# Shaping a minibinder against a GrpB family protein

A histidine on one helix of the target, a GrpB family protein from Gammaproteobacteria, offers a binder both a ring to lean on and nitrogens for hydrogen bonds. The site also takes in a partly hydrophobic loop and a long acidic helix. Every verdict on binding here comes from a prediction, and the structures too are computed rather than measured.

Target sequence: MPKSPQKRFSQPESVKENRMAGRQITLEPYNPAWPAQFAEEEKRVREALGDVALAVHHIGSTSVPGLAAKPVIDMLIEVTGLAELDARNDAMRALGYTPRGEFGIPGRRYFIKGDVVRTHHLHAFVAASEHVTRHLAFRDYLRRHDVVMQEYAQVKFAAARDSGFQSDIYCELKNDFIARVERQALAQR

Starting binder, 64 residues: MSEEERRRARRRVMLEVLRRVKKEAEKRGSNSYSDIFSRMKEMLGDDYTEDEVEEFMYLFFEYP

Here is the predicted structure of the unmutated complex.
Amino acid sequence: MPKSPQKRFSQPESVKENRMAGRQITLEPYNPAWPAQFAEEEKRVREALGDVALAVHHIGSTSVPGLAAKPVIDMLIEVTGLAELDARNDAMRALGYTPRGEFGIPGRRYFIKGDVVRTHHLHAFVAASEHVTRHLAFRDYLRRHDVVMQEYAQVKFAAARDSGFQSDIYCELKNDFIARVERQALAQR
Amino acid sequence: MSEEERRRARRRVMLEVLRRVKKEAEKRGSNSYSDIFSRMKEMLGDDYTEDEVEEFMYLFFEYP
């Protein structure tokens, strides 16, 4: 008996929004290339901002050796003034940044780079802002206290799973840990 | 209800309000702190203090 022709299972195309991307969280093991990626971007940002940039710091989880993180470089910049920084928005756009204004933090200028795949977050404050102190204290505390850093990694993995990998829920689930450790870090400065 | 459970429940309410406020702000092209904070306080009412809302926004927006 001759074999029947193979039936194609190319069924009618269903256009569904099956994208996994969007606001999902991906945590990666610490990548020793992250400090160099920060340094490369620091150079570009300093060239774009000139004398407006007084100091540039690597912050966030990618700045802490051994800490699992989203592969997004967080940068903290101390500037001469917000108006002077705002005058440089076109230079920042030429680097691929989208200015976001305060974006929920008073006295901040926030910039994002990477539309679909976020690569950098940039936080700018006038020099000596309390926000600079808090970010650096938090980073330095995690750098000095390996047990706390490992606890943070576990909190982040749990938050990622419990959030269903949704970014805004992930951020909320970390709040208690971050608030506690920030207070400890500031108390021990 | 434990203190931790109460804090979590309050944060979830603030998160749901923030989702709505952010959607409004995106439609207006606004990202100012004052707009987001004022709308949050208006929707949450007197049951939430300014300090609670400020801390929630700080932790949410500073540590993405």

The histidine is target H135, which meets the end of the binder's third helix and its short tail. Each mutant is made from, and compared with, the best design so far, called the incumbent.

## The binder's third helix

Does Y58->W strengthen the binder's hold? Binder Y58 rests against target H131, R134 and E182, hydrogen bonding to the latter two. No, predicted binding gets weaker. The mutant cannot be placed reliably on the target, so contacts offer no explanation.

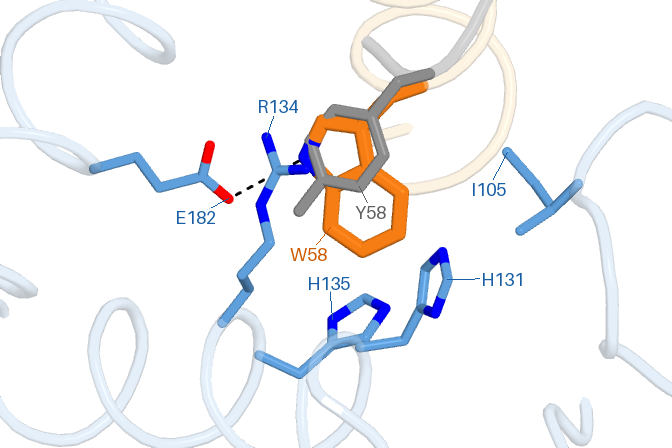
Y58->W near target H131, R134, H135 and E182, with the old side chain gray, the new one orange and target residues blue. Here and below, any dashes link polar atoms that lie close in one sampled model; a bond that most other predictions lack is treated as absent in the text.

Is F60->L better, worse or a tie? Binder F60 lies on D168 and C171 of the target's acidic helix. Far worse, by prediction, and no dependable pose emerges. A branched leucine may fit this helix surface less well than a flat ring.

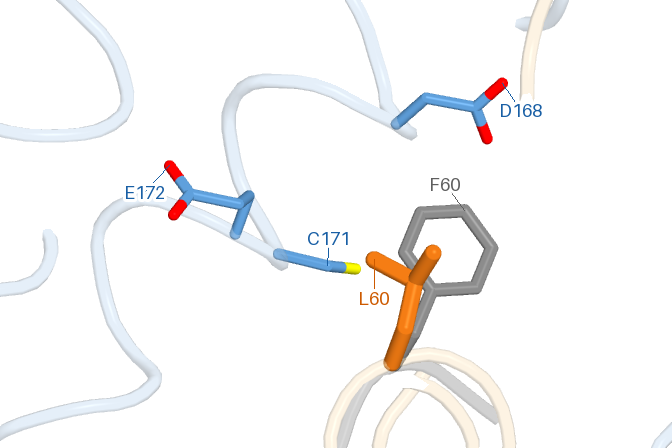
F60->L beside target D168, C171 and E172.

What does F61->V do to the interaction? Binder F61 covers target loop residues F103, G104 and I105, while its backbone hydrogen bonds to R108. It greatly loosens the predicted interaction. The pose is uncertain, but valine, short and branched next to the backbone, probably cannot span the loop.

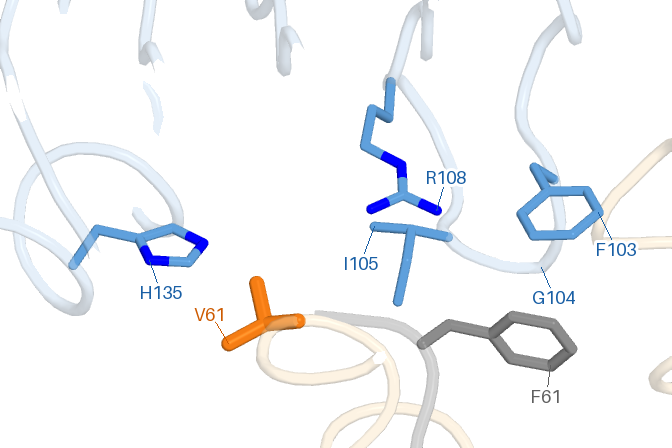
F61->V, laid onto the earlier design's pose, with target F103, G104, I105 and R108.

Does E62->K undermine what the incumbent does well? Binder E62 touches target I105 and H135 and hydrogen bonds to H131 and H135. No, it is predicted to keep pace. Lysine still touches H135 and forms a salt bridge with target E182, but binder Y63 loses its hydrogen bond to that glutamate. Gains and losses seem to cancel, and the starting design stays.

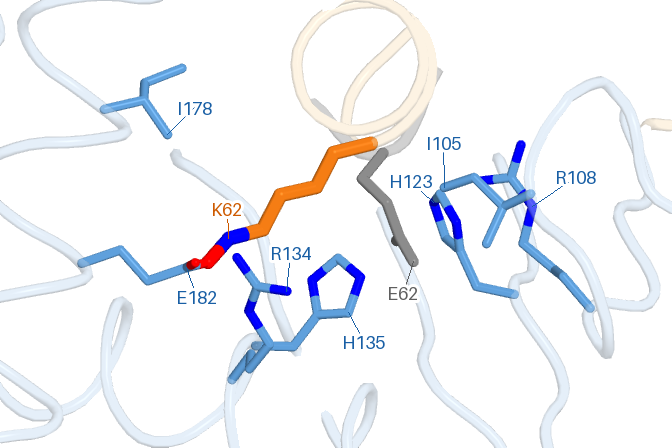
E62->K among target I105, H135 and E182.

Does E62->M, which replaces that same histidine-bonding glutamate, strengthen the hold? Yes, predicted binding is stronger, and this mutant becomes the incumbent. Methionine nestles against target I105, F125 and H135, with a backbone hydrogen bond to H135, and binder E55 gains a salt bridge to target R134. This partly hydrophobic recess likely suits a flexible nonpolar chain better than either charge.

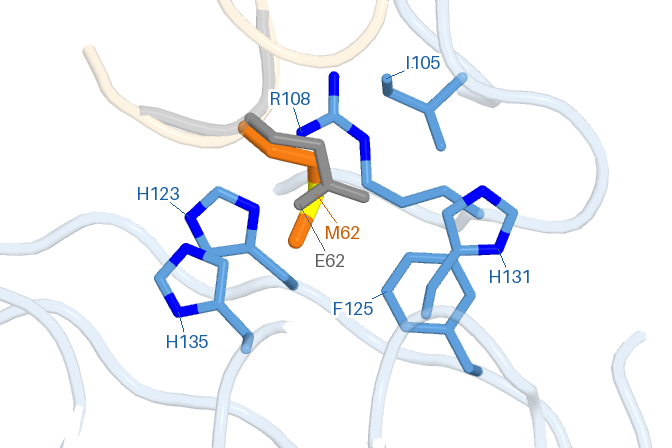
E62->M among target I105, F125, H131 and H135.

## The binder's first and second helices

Does Y33->Q come out better, worse or tied? Binder Y33, in the second helix, lies over target G104, I105 and P106, its backbone bonded to E102. The prediction is a tie, so Y33 stays. Glutamine finds no lasting contact and binder N31 lets go of the loop, but binder I36 and F37 reach target F103 and P106, which may compensate.

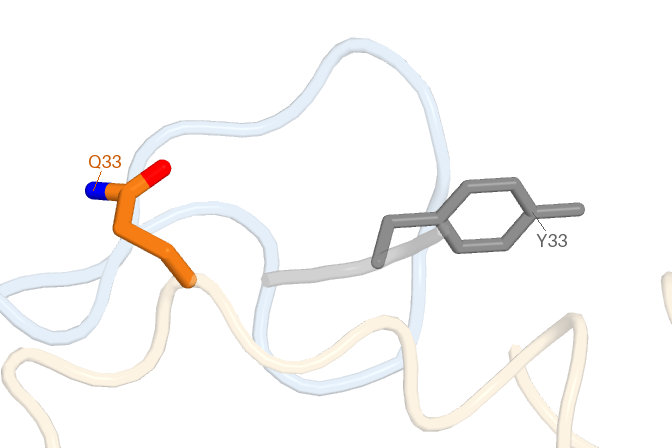
Y33->Q, with the old binder laid onto the new pose and no target residue close enough to draw.

How does L15->M affect the interaction? Binder L15, in the first helix, sits against target D168, I169 and E172. It loosens the modelled interaction. Methionine keeps only E172, and binder R11 stops resting on target E172 and N175. Leucine's compact fork probably fills this spot better than a slender chain.

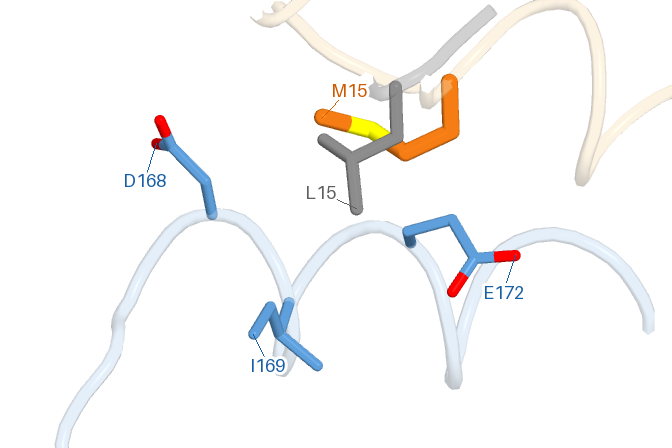
L15->M beside target D168, I169 and E172.

## Around target H135 and I105

Does Y58->W undermine the incumbent that now carries M62? Here binder Y58 touches target H131, R134 and E182, hydrogen bonding only to E182. No, it builds on it in the prediction, and W58 is carried forward. Tryptophan keeps that bond and spreads across target I105, H131, R134 and H135. Its broader ring likely supplies the gain. Only position 62 separates this mutant from the earlier Y58->W, so a substitution's value can depend on its neighbor.

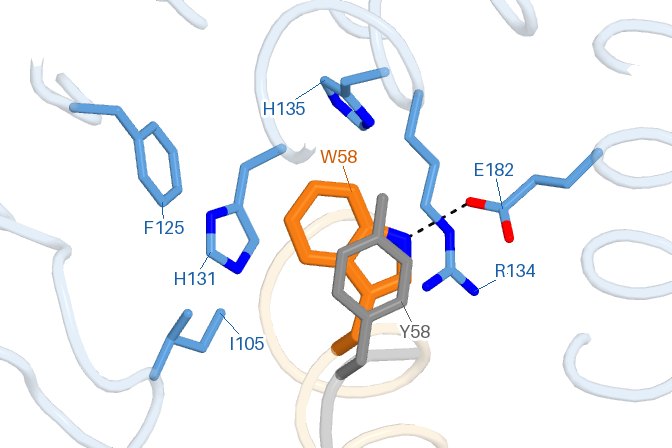
Y58->W among target I105, H131, R134, H135 and E182.

Does W58->Q strengthen binding? It replaces the ring that stretches from target I105 to H135 and bonds to E182. No, computed binding gets much weaker. Glutamine touches I105 and hydrogen bonds to R134 but gives up H131, H135 and E182. A polar link apparently cannot replace broad aromatic coverage here.

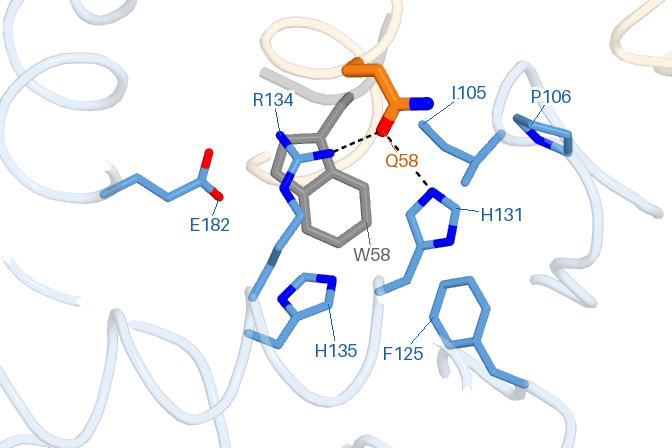
W58->Q among target I105, H131, R134, H135 and E182.

Is Y63->F better, worse or level? Binder Y63, in the tail, contacts target H135, F138, I178 and E182, hydrogen bonding to H135 and E182 and, through its backbone, to K174. Worse, as modelled. Phenylalanine preserves most of the packing and the backbone bond, but loses E182 and the bond to H135. That points to the missing hydroxyl as the cost.

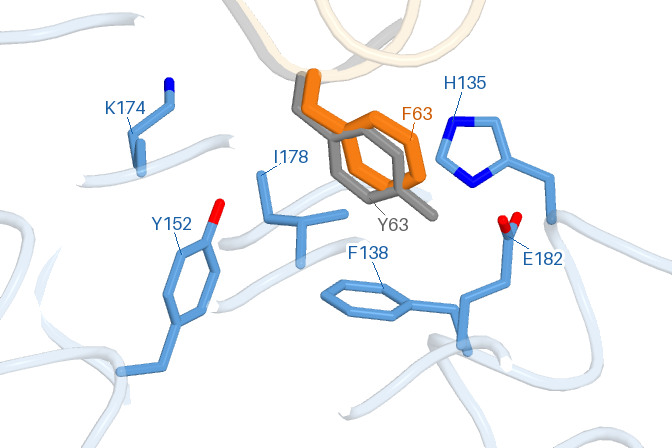
Y63->F among target H135, F138, K174, I178 and E182.

What happens to the interaction with F61->I? In this incumbent, binder F61 leans on target F103 and I105. The predicted interaction loosens. Isoleucine reaches only I105, and binder L59 slips off target I178. Like valine, isoleucine branches next to the backbone, a shape that may fit poorly against this loop.

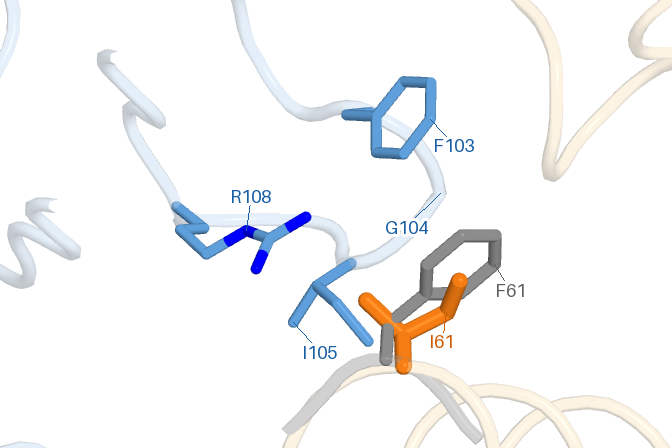
F61->I beside target F103, G104, I105 and R108.

Does Y63->S undermine the incumbent? The binder's tyrosine sits among target H135, F138 and I178, its hydroxyl bonded to H135 and E182. Yes, it severely undermines predicted binding. Serine retains only the backbone bond to target K174, and binder M62 leaves target I105, H123 and F125 for I178. The ring probably both fills its own pocket and holds its neighbor in place.

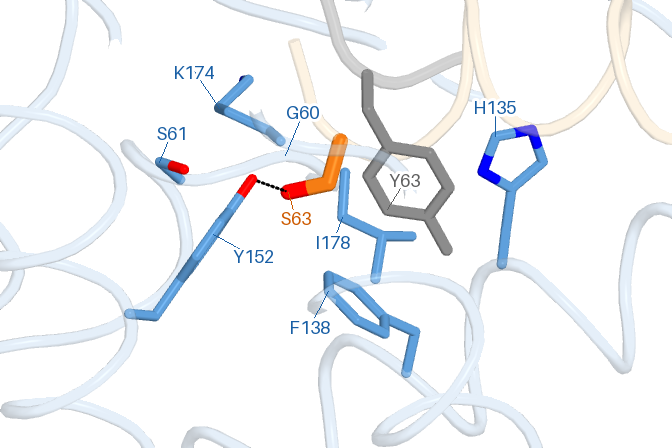
Y63->S among target H135, F138, K174 and I178.

## The target loop around F103

Do Y33->H and F61->L together strengthen the hold? Binder Y33 now touches target R100 and F103, while binder F61 touches F103 and I105. Yes, they strengthen predicted binding, and both are kept. Histidine lies on target G104 and P106, with a backbone bond to E102. Leucine covers target F103, G104 and I105, with a backbone bond to R108. Branching farther out than valine or isoleucine may help it fit, but neither substitution is tested alone, so neither can claim the gain.

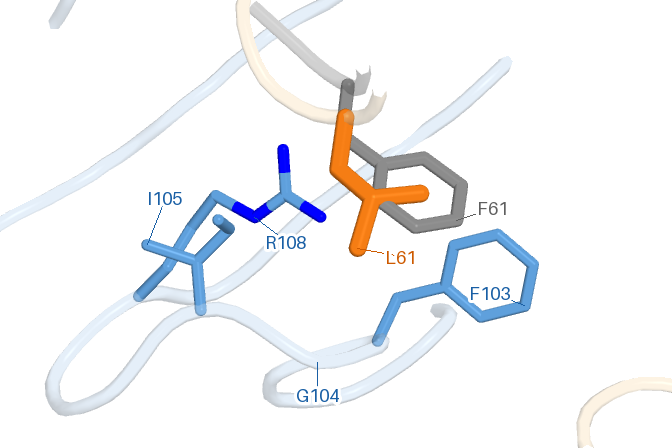
F61->L beside target F103, G104, I105 and R108.

Is N31->T a gain, a loss or a tie? Binder N31, in a loop, touches target F103 and pairs backbone to backbone with F103 and G104. A computed tie, so N31 stays. Threonine keeps these contacts and adds a hydrogen bond to the backbone of target R100. Main-chain pairing, which either residue supplies, probably matters most here.

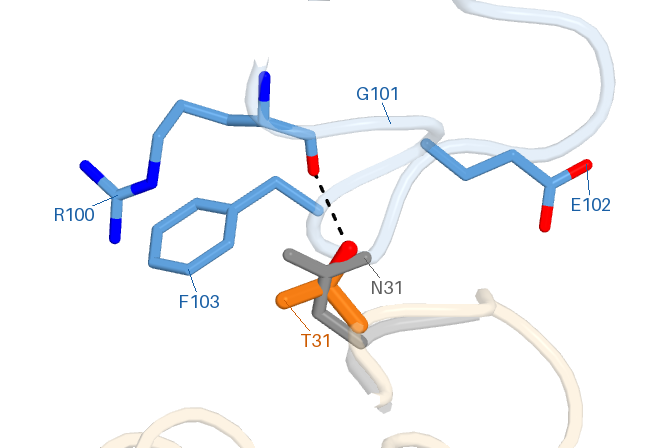
N31->T beside target R100, G101, E102 and F103.

## The target's acidic helix

What does F60->Q do to the interaction? Binder F60 now lies along target D168, C171 and E172. It tightens the predicted interaction, and Q60 joins the incumbent. Glutamine still touches C171 and E172 and hydrogen bonds to the backbone of D168 and E172, while binder R19 gains a bond to target Q166. This surface seems to accept a flat ring or an amide that can bond to its backbone, and leucine, tried in the starting design, offers neither.

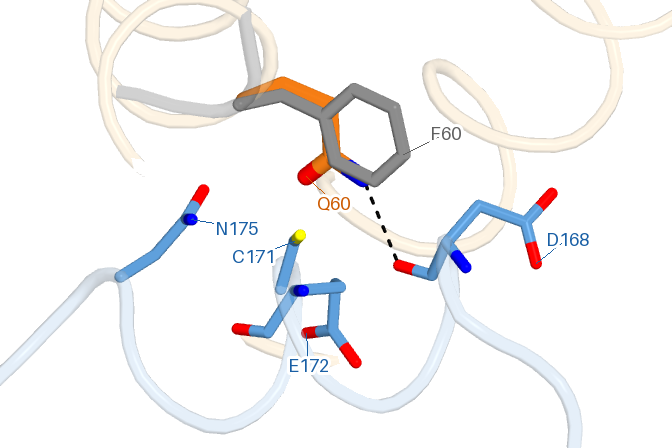
F60->Q beside target D168, C171, E172 and N175.

## The whole interface

The best design carries Y33->H, Y58->W, F60->Q, F61->L and E62->M. It is predicted to bind far better than the start, and its interface is modelled with confidence.

Final binder: MSEEERRRARRRVMLEVLRRVKKEAEKRGSNSHSDIFSRMKEMLGDDYTEDEVEEFMWLQLMYP

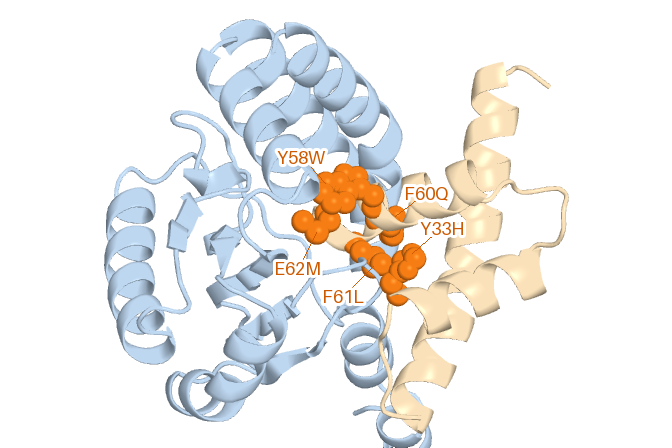
The final complex, with the target pale blue, the binder pale orange and side chains that differ from the start as orange spheres.

The predictions favor an interface carried by binder positions 58 to 63. Around target H135, they prefer methionine at 62, tryptophan at 58 once that methionine is present, and tyrosine at 63 for both ring and hydroxyl. Against the target loop, they favor leucine at 61 together with histidine at 33, while 31 and 33 each tolerate some change. Along the acidic helix, they favor glutamine at 60 and leucine at 15, and the binder's first-helix arginines form modelled salt bridges with target D168, E172 and D176.

The same predictions argue against valine or isoleucine at 61, leucine at 60, methionine at 15, dropping the hydroxyl at 63, and trading the ring at 58 or 63 for a smaller polar side chain.